# A nanobody on the helices of GrpE

The target is the nucleotide exchange factor GrpE from an unclassified member of the Acidobacteriota, possibly just one domain of it.

Target sequence: MDLDEAYKKLAERQREVEEKLRELAALADEVATAQHQFRRVEMDKFEELNQALEAALEDYARARRRFGEALQGE

Starting nanobody: QVQLQESGGGLVQAGDSLRLSCAASGRTFDILIMGWFRQAPGKEREFVAGIIWMIGRTHYADFVKGRFTISRDNVKNTVYLQMNSLKPEDTAVYYCAALTIFGLYGNPEDYDYWGQGTQVTVSS

Structure prediction before any mutation:
């Protein structure tokens, strides 16, 4: 993978992480604003989004490693 | 694996401003949320402000009411807490904390790493 392709992939993975972070933040704000106990549906959604975030972070870490390798010409 | 070091505390008069800094080092890529907490003598730690590292989204405790501002410098791996219009009730040890698994901003038990704290004293 050349440097330009590695950079584009890295940017794409970063945007995916940022999207999940915004979704998690929006859910957390909704719960805080409603001033109610976590309902089962909200807890399930929070767990689901955290699993998606974890997967996106793994993809991002992989893209970071590939970009670093491309910078070194390896 | 993350180390946090606060600075900028001190003794000030009511109505003054103060800026706290928290420098992060180590595995800083793992940080999802940076937060500021405070603890007055005989009280539990309470949330002051938080920021989602990668997107810059901020959250504040109700008592802040626009007096404090959290910000970040990703190049220096540092977060700041600008505290304006300080009151004697703001007197506390201020702690920087980092969270590496997304959780609720205001729950200190969710934060993985903590600084040693910096004292802020506001005299009347």
């Amino acid at each position: 993978m050349d440097l330009d392709e590695a950079y584009k992939k890295l940017a794409e993975r970063q945007r995916e992480v940022e999207e999940k972070l915004r979704e998690l933040a929006a859910l957390a704000d909704e719960v805080a604003t409603a001033q109610h106990q976590f309902r089962r549906v909200e807890m399930d959604k929070f767990e689901e989004l955290n699993q998606a975030l974890e997967a996106a972070l793994e993809d991002y870490a992989r893209a970071r490693r590939r970009f670093g390798e491309a910078l070194q010409g390896e | 694996q993350v180390q946090l070091q606060e600075s900028g505390g001190g003794l000030v008069q009511a109505g003054d401003s103060l800026r706290l800094s928290c420098a992060a080092s180590g595995r800083t890529f793992d940080i999802l949320i940076m937060g500021w907490f405070r603890q007055a003598p005989g009280k539990e730690r309470e949330f002051v402000a938080g920021i989602i590292w990668m997107i810059g989204r901020t959250h504040y405790a109700d008592f802040v009411k626009g007096r404090f501002t959290i910000s970040r410098d990703n190049v220096k791996n540092t977060v700041y807490l600008q505290m304006n219009s300080l009151k004697p009730e703001d007197t506390a040890v201020y702690y920087c904390a980092a969270l590496t698994i997304f959780g609720l901003y205001g729950n200190p038990e969710d934060y993985d790493y903590w600084g040693q704290g910096t004292q802020v004293t506001v005299s009347s």

All structures and binding outcomes here come from computed models of the interface, with no experiment behind them. Residues are numbered sequentially along each chain, without an antibody numbering scheme.

The nanobody sits on a mostly helical surface. From CDR2, Ile52, Met54 and Ile55 gather around the target's Leu21, while Arg57 and His59 make polar contacts with the target's Asp29. From CDR3, Phe102 lies against a hydrophobic patch, with Leu104 and Tyr105 making further nonpolar contacts. In CDR1, Phe29 rests on the target's Arg64. This design is the current lead at the outset, and each variant is built on and compared with whichever design leads at that point.

## 1. Phe29Tyr and Ile55Met

Binder Phe29, against target Arg64, gains a hydroxyl, while Ile55, against target Glu18, Leu21 and Arg22, becomes methionine. Predicted affinity decreases. The variant cannot be placed reliably on the target, so there are no contacts to show which change is responsible.

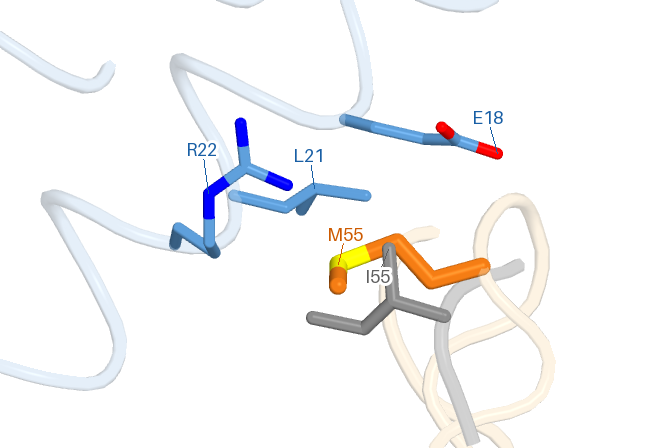
Ile55Met beside target Glu18, Leu21 and Arg22, with the old side chain gray, the new one orange and target residues blue. The close-ups each come from a single predicted structure, whose polar contacts are dashed; the text counts only contacts that most of the models share.

## 2. Ile55Phe, His59Asp and Leu104Glu

Binder Ile55 lies by target Leu21, His59 hydrogen-bonds to target Asp29, and Leu104 meets target Phe38. Replacing them with a ring and two acids brings a large predicted loss. No dependable pose emerges, but one carboxylate plausibly repels target Asp29, while the other would be a poor partner for an aromatic surface.

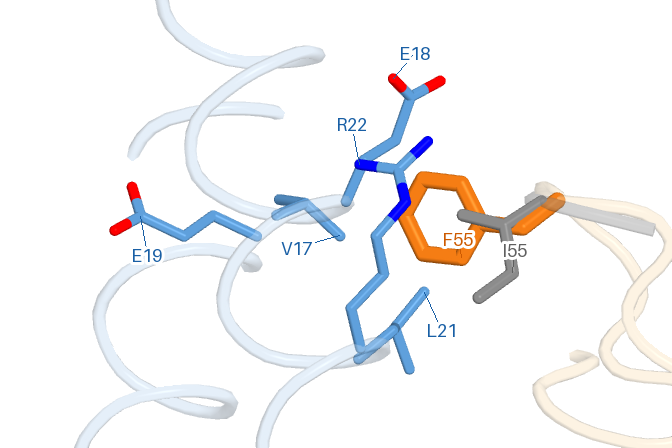
Ile55Phe, overlaid on the earlier pose, near target Glu18, Leu21 and Arg22.

## 3. Phe29Ile and Leu32Asn

Both changes fall in CDR1, where Phe29 leans on target Arg64 and Leu32 grazes target Leu53 and Leu57. The pair is predicted to impair binding severely, leaving the placement uncertain. Losing a flat ring against arginine could matter, as could putting a polar amide beside leucines.

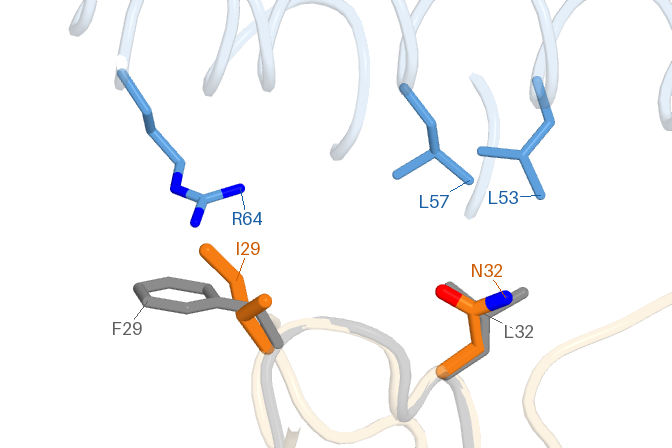
Phe29Ile and Leu32Asn, superposed on the earlier pose, with target Leu53, Leu57 and Arg64.

## 4. Ile52Leu, Arg57Trp and Phe102His

Binder Ile52 contacts target Leu21, and Arg57 lies over target Ala25 while forming a salt bridge to Asp29. Binder Phe102 covers target Leu21, Leu24, Phe46 and Leu53. With all three replaced, predicted affinity decreases sharply. The geometry is unresolved, though tryptophan cannot keep the salt bridge and histidine is probably too polar for that patch.

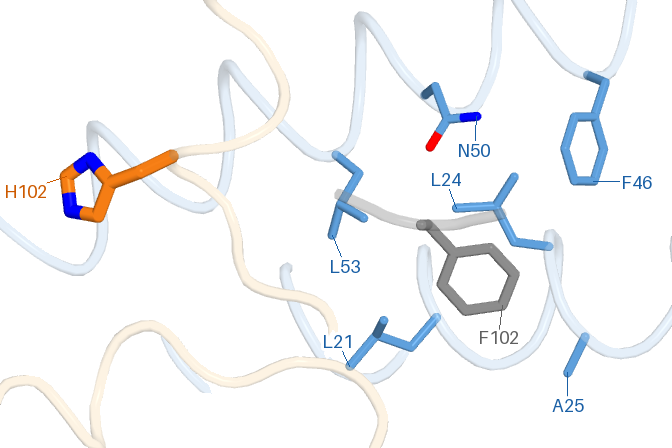
Phe102His, laid onto the earlier pose, among target Leu21, Leu24, Phe46 and Leu53.

## 5. Phe29Asp and Phe102Leu

The binder gives up its ring beside target Arg64 for an acid, and its ring on the hydrophobic patch for leucine. A large predicted loss follows, with no convincing docking arrangement. Any attraction to the arginine appears insufficient, and leucine may cover the patch less fully than phenylalanine.

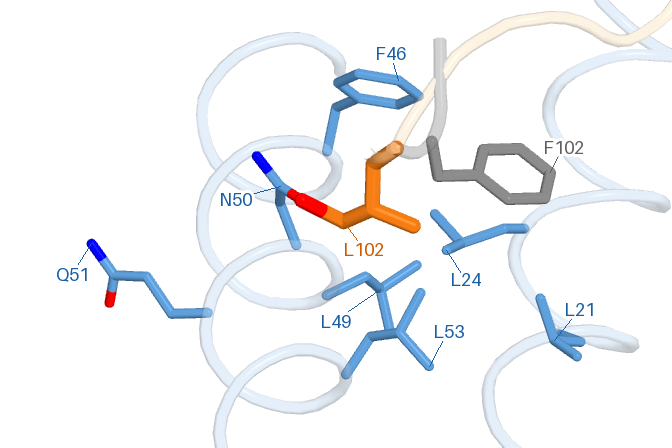
Phe102Leu with target Leu21, Leu24, Phe46 and Leu53.

## 6. Arg57Ser, Phe102Tyr and Gly103Ser

Serines replace binder Arg57, the partner of target Asp29, and Gly103, which brushes target Phe46. Binder Phe102, on the hydrophobic patch, becomes tyrosine. Together these are predicted to impair binding. Without a trustworthy pose, the missing salt bridge and a hydroxyl among nonpolar side chains are only candidate explanations.

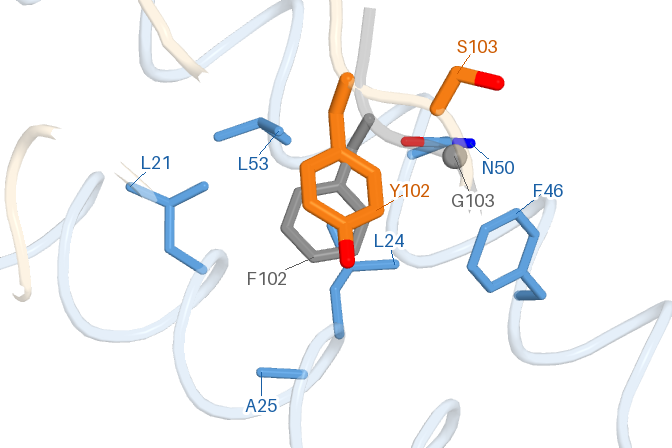
Phe102Tyr and Gly103Ser near target Leu24, Phe46 and Asn50.

## 7. Leu32Ile, Phe102Tyr and Leu104Ser

Binder Leu32 skims target Leu53 and Leu57, Phe102 occupies the hydrophobic patch, and Leu104 rests on target Phe38. Changing them decreases predicted affinity greatly. The model settles on no clear placement; serine at binder position 104 may remove useful nonpolar surface, on top of any cost from the tyrosine.

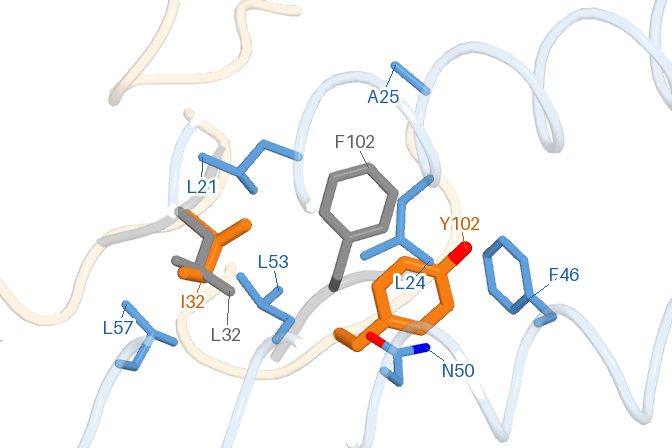
Phe102Tyr and Leu32Ile, overlaid on the earlier pose, with target Leu21, Phe46, Leu53 and Leu57.

## 8. Phe29Tyr, Ile52Phe and Tyr105Met

Each CDR takes a change, at residues that touch target Arg64, Leu21 and Ala28 respectively. The result is a large predicted loss and an ill-defined complex. A ring at binder position 52 might crowd the cluster around target Leu21, but its effect cannot be separated from the others.

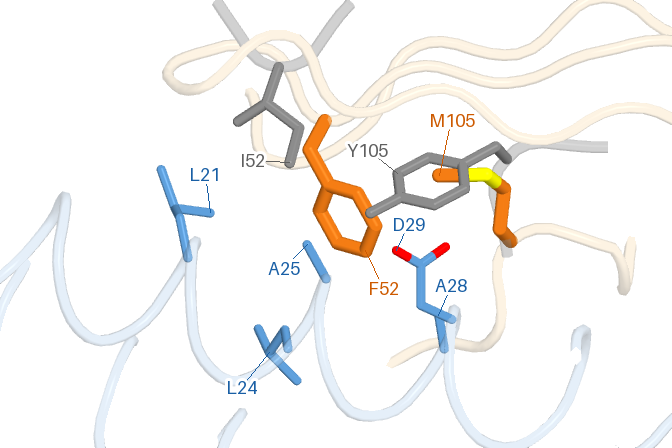
Ile52Phe and Tyr105Met beside target Leu21, Ala25 and Ala28.

## 9. Phe102Tyr and Tyr105Val

In CDR3, the ring on the hydrophobic patch gains a hydroxyl, and the tyrosine over target Ala28 shrinks to valine. This is predicted to impair binding strongly. New contacts cannot be assigned, although burying the hydroxyl may be costly and valine may fall short of the helix.

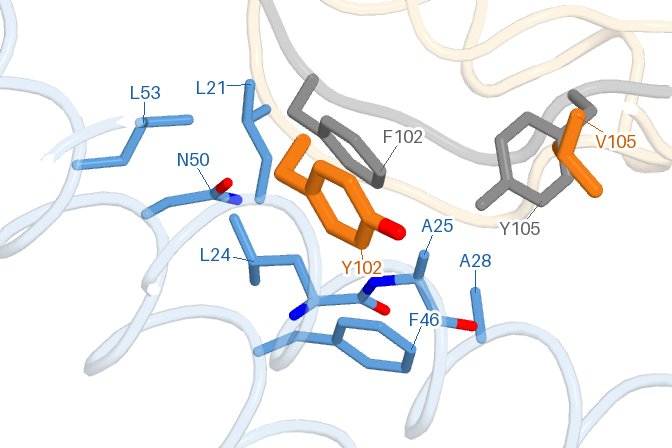
Phe102Tyr and Tyr105Val with target Leu24, Ala28 and Phe46.

## 10. Phe102Leu and Tyr105Ile

The same binder rings, on the patch and on target Ala28, now both become aliphatic. Predicted affinity again decreases steeply, and the pose is unreliable. Hydrophobicity alone seems insufficient for this pair, suggesting that size or shape matters in at least one of them.

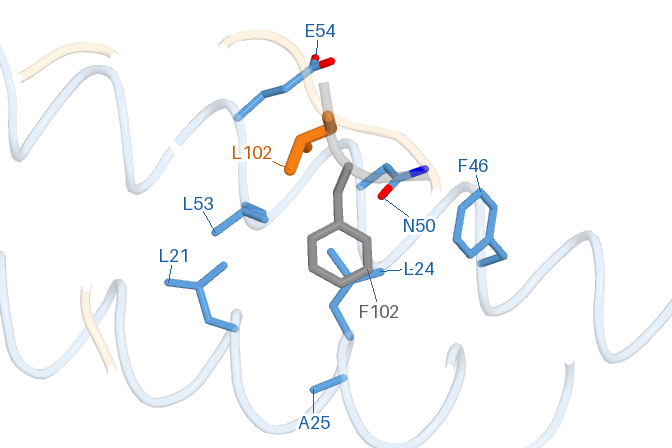
Phe102Leu among target Leu21, Leu24, Phe46 and Leu53.

## 11. Leu32Val, Leu99Ala and Ile101Met

Binder Leu32 makes only glancing contact with target Leu53 and Leu57, while Leu99 and Ile101 in CDR3 have no persistent target contact. The combination gives a predicted gain, and all three changes pass into the current lead.

Val32 lightly touches target Leu21 and Leu57, and neither Ala99 nor Met101 engages the target steadily. Direct contacts do not explain the gain; altered packing within the nanobody may seat its loops better.

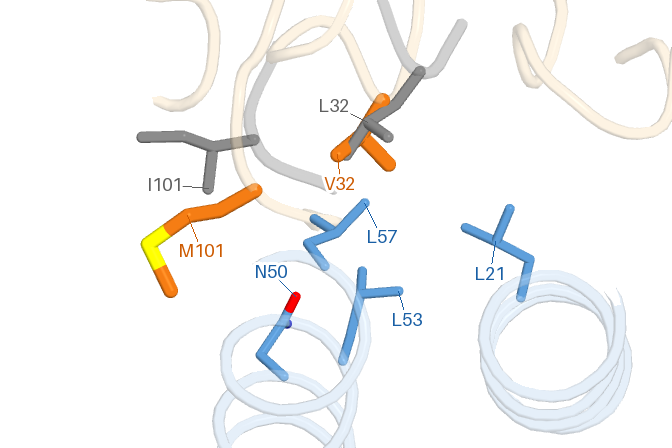
Leu32Val and Ile101Met near target Leu21, Asn50, Leu53 and Leu57.

## 12. Phe29Tyr and Leu104Val

In the current lead, Phe29 still meets target Arg64, and Leu104 lies against target Phe46. Substituting tyrosine and valine is predicted to impair binding. Tyr29 keeps the arginine contact, whereas Val104 has no steady hold on the target. The shorter reach of valine is a likely cause, though the tyrosine may contribute.

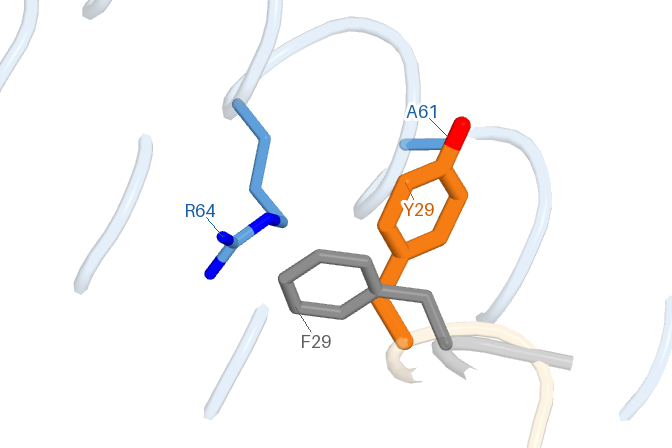
Phe29Tyr beside target Ala61 and Arg64.

## 13. Arg57His and Gly103Ser

Binder Arg57 covers target Ala25 and pairs with target Asp29, while Gly103 now has no consistent contact. With histidine and serine in their places, predicted affinity increases, and this variant becomes the current lead.

His57 stays on Ala25 and hydrogen-bonds to Asp29, so the salt bridge appears dispensable. Ser103 grazes target Phe46, binder Leu104 picks up target Ala28, and binder Phe102 loses target Ala25, suggesting a small shift of CDR3. Gly103Ser also appears in the predicted loss of variant 6, and neither change can take the credit alone.

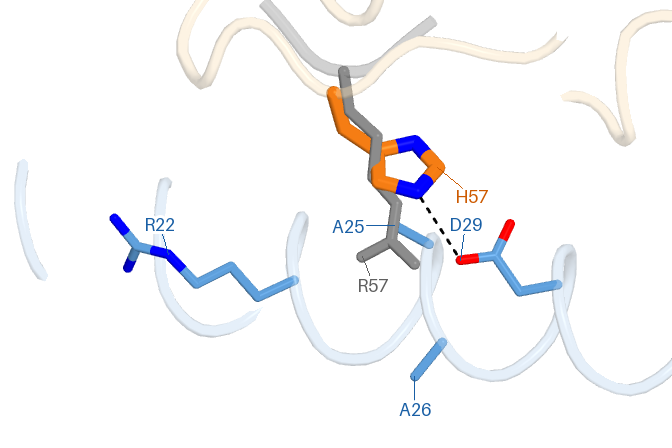
Arg57His with target Arg22, Ala25, Ala26 and Asp29.

## 14. Phe29Asn, Phe102Glu and Leu104Trp

Binder Phe29 lies on target Arg64, and Leu104 spans target Ala28, Phe38 and Phe46. Binder Phe102 contacts target Leu24 and Phe46, and its backbone hydrogen-bonds to target Asn50. Replacing all three produces a large predicted loss. No credible pose remains, perhaps because a charge enters the hydrophobic patch alongside a much bulkier side chain.

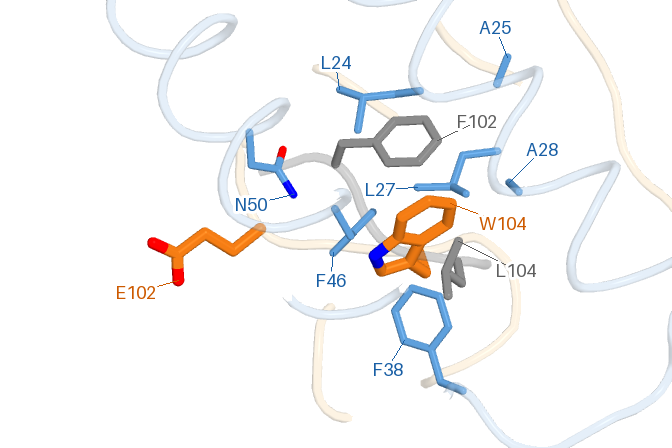
Phe102Glu and Leu104Trp, superposed on the earlier pose, with target Leu24, Ala28, Phe38 and Phe46.

## 15. Phe29Asp, His57Lys and Phe102Val

An acid replaces the binder's ring at target Arg64, lysine replaces its histidine at target Ala25 and Asp29, and valine replaces its ring on target Leu24 and Phe46. Predicted affinity decreases.

Both new charges form salt bridges, binder Asp29 with target Arg64 and binder Lys57 with target Asp29. Val102 retains the packing partners and the backbone bond to target Asn50. The contacts thus offer no obvious cause, but valine probably buries less surface, and exposed salt bridges often repay little.

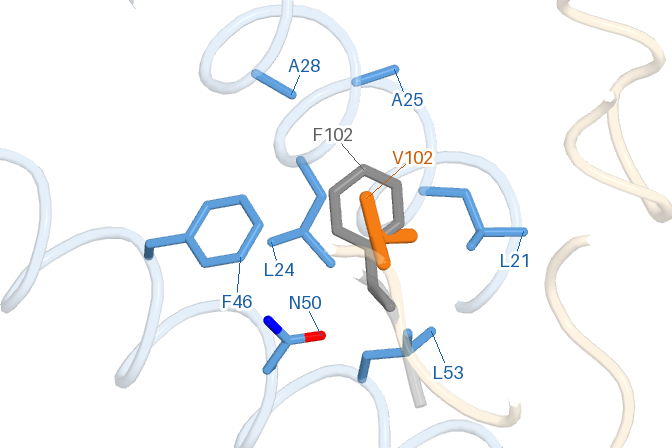
Phe102Val near target Leu24, Phe46 and Asn50.

## 16. Ile52Lys and Leu104Arg

Positive charges replace binder Ile52, on target Leu21, and Leu104, on target Ala28, Phe38 and Phe46. The predicted loss is large, and the nanobody's position becomes uncertain. Both side chains would presumably have to shed water against nonpolar surfaces that offer little in return.

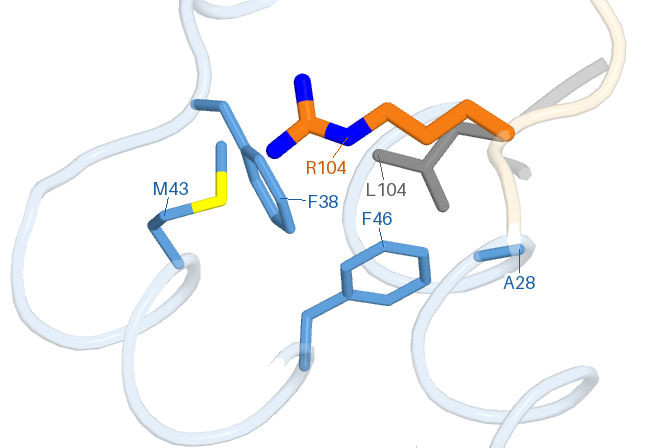
Leu104Arg, laid onto the earlier pose, with target Ala28, Phe38, Met43 and Phe46.

## 17. Met34Val and Ser103Val

Met34 in CDR1 has no stable contact with the target, and Ser103 in CDR3 only brushes target Phe46. Making both valine is predicted to improve binding, and both join the current lead.

Neither valine touches the target consistently, but binder Met101 now lies against target Asn50 and Phe102 regains target Ala25. The effect looks indirect: either β-branched residue might help position CDR3 so that these side chains fit more closely.

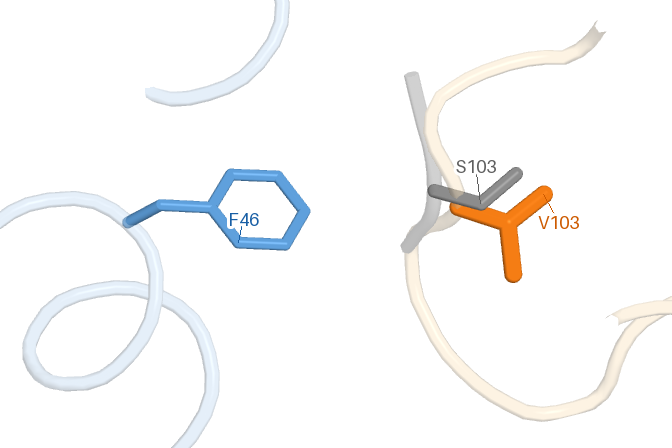
Ser103Val beside target Phe46.

## 18. Met54Leu, Phe102Val and Leu104Pro

Binder Met54 reaches target Val17, Leu21 and Tyr60; Phe102 covers target Leu24, Ala25, Ala28 and Phe46; and Leu104 meets target Phe38 and Phe46. With these three changed, predicted affinity decreases sharply.

Leu54 keeps only target Leu21, and Val102 only target Leu24, losing even the backbone bond to Asn50. Pro104 touches target Val31 and Phe46 but misses Phe38. The shorter side chains probably leave hydrophobic surface uncovered, and proline may also bend the loop.

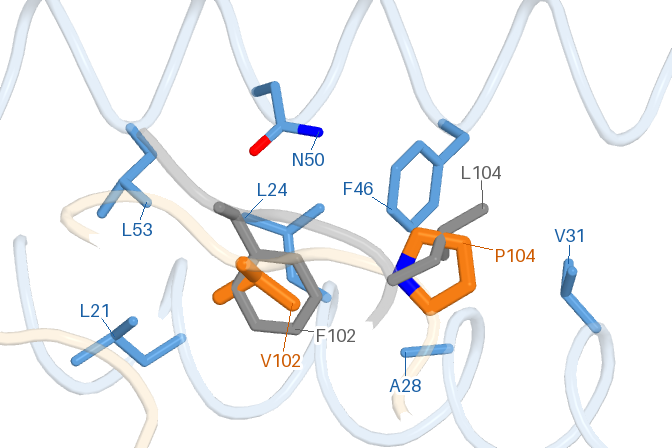
Phe102Val and Leu104Pro with target Leu24, Val31, Phe46 and Asn50.

## What this target wants from a binder

The best design is variant 17, carrying Leu32Val, Met34Val, Arg57His, Leu99Ala, Ile101Met and Gly103Val. It shows a large predicted gain over the start, with moderate confidence in the modelled interface.

Final sequence: QVQLQESGGGLVQAGDSLRLSCAASGRTFDIVIVGWFRQAPGKEREFVAGIIWMIGHTHYADFVKGRFTISRDNVKNTVYLQMNSLKPEDTAVYYCAAATMFVLYGNPEDYDYWGQGTQVTVSS

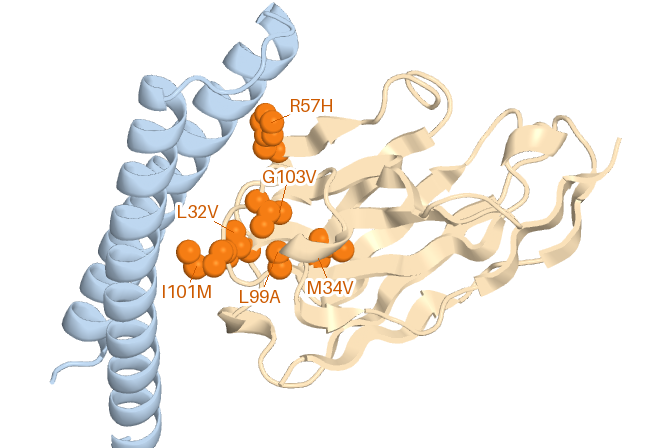
The final complex, with the target pale blue, the binder pale orange and side chains that differ from the start as orange spheres.

The predictions favor broad hydrophobic cover of the helices. Binder Ile52, Met54 and Ile55 surround target Leu21, Phe102 lays an unsubstituted ring against target Leu24 and Phe46, and Leu104 is long enough to reach target Phe38 and Phe46. Around that core, they favor Phe29 against target Arg64 and His57 hydrogen-bonded to target Asp29, with Met101 and the backbone of Phe102 meeting target Asn50.

The predicted gains keep this core and mostly adjust residues with little direct contact, at binder positions 32, 34, 99, 101 and 103. Every variant that replaces Phe29, Phe102 or Leu104 gives a predicted loss, although changes always come in groups, so individual roles remain inferences. The predictions argue against putting charged or polar groups on the hydrophobic surface, shortening the side chains that cover it, or trading aromatic packing for salt bridges.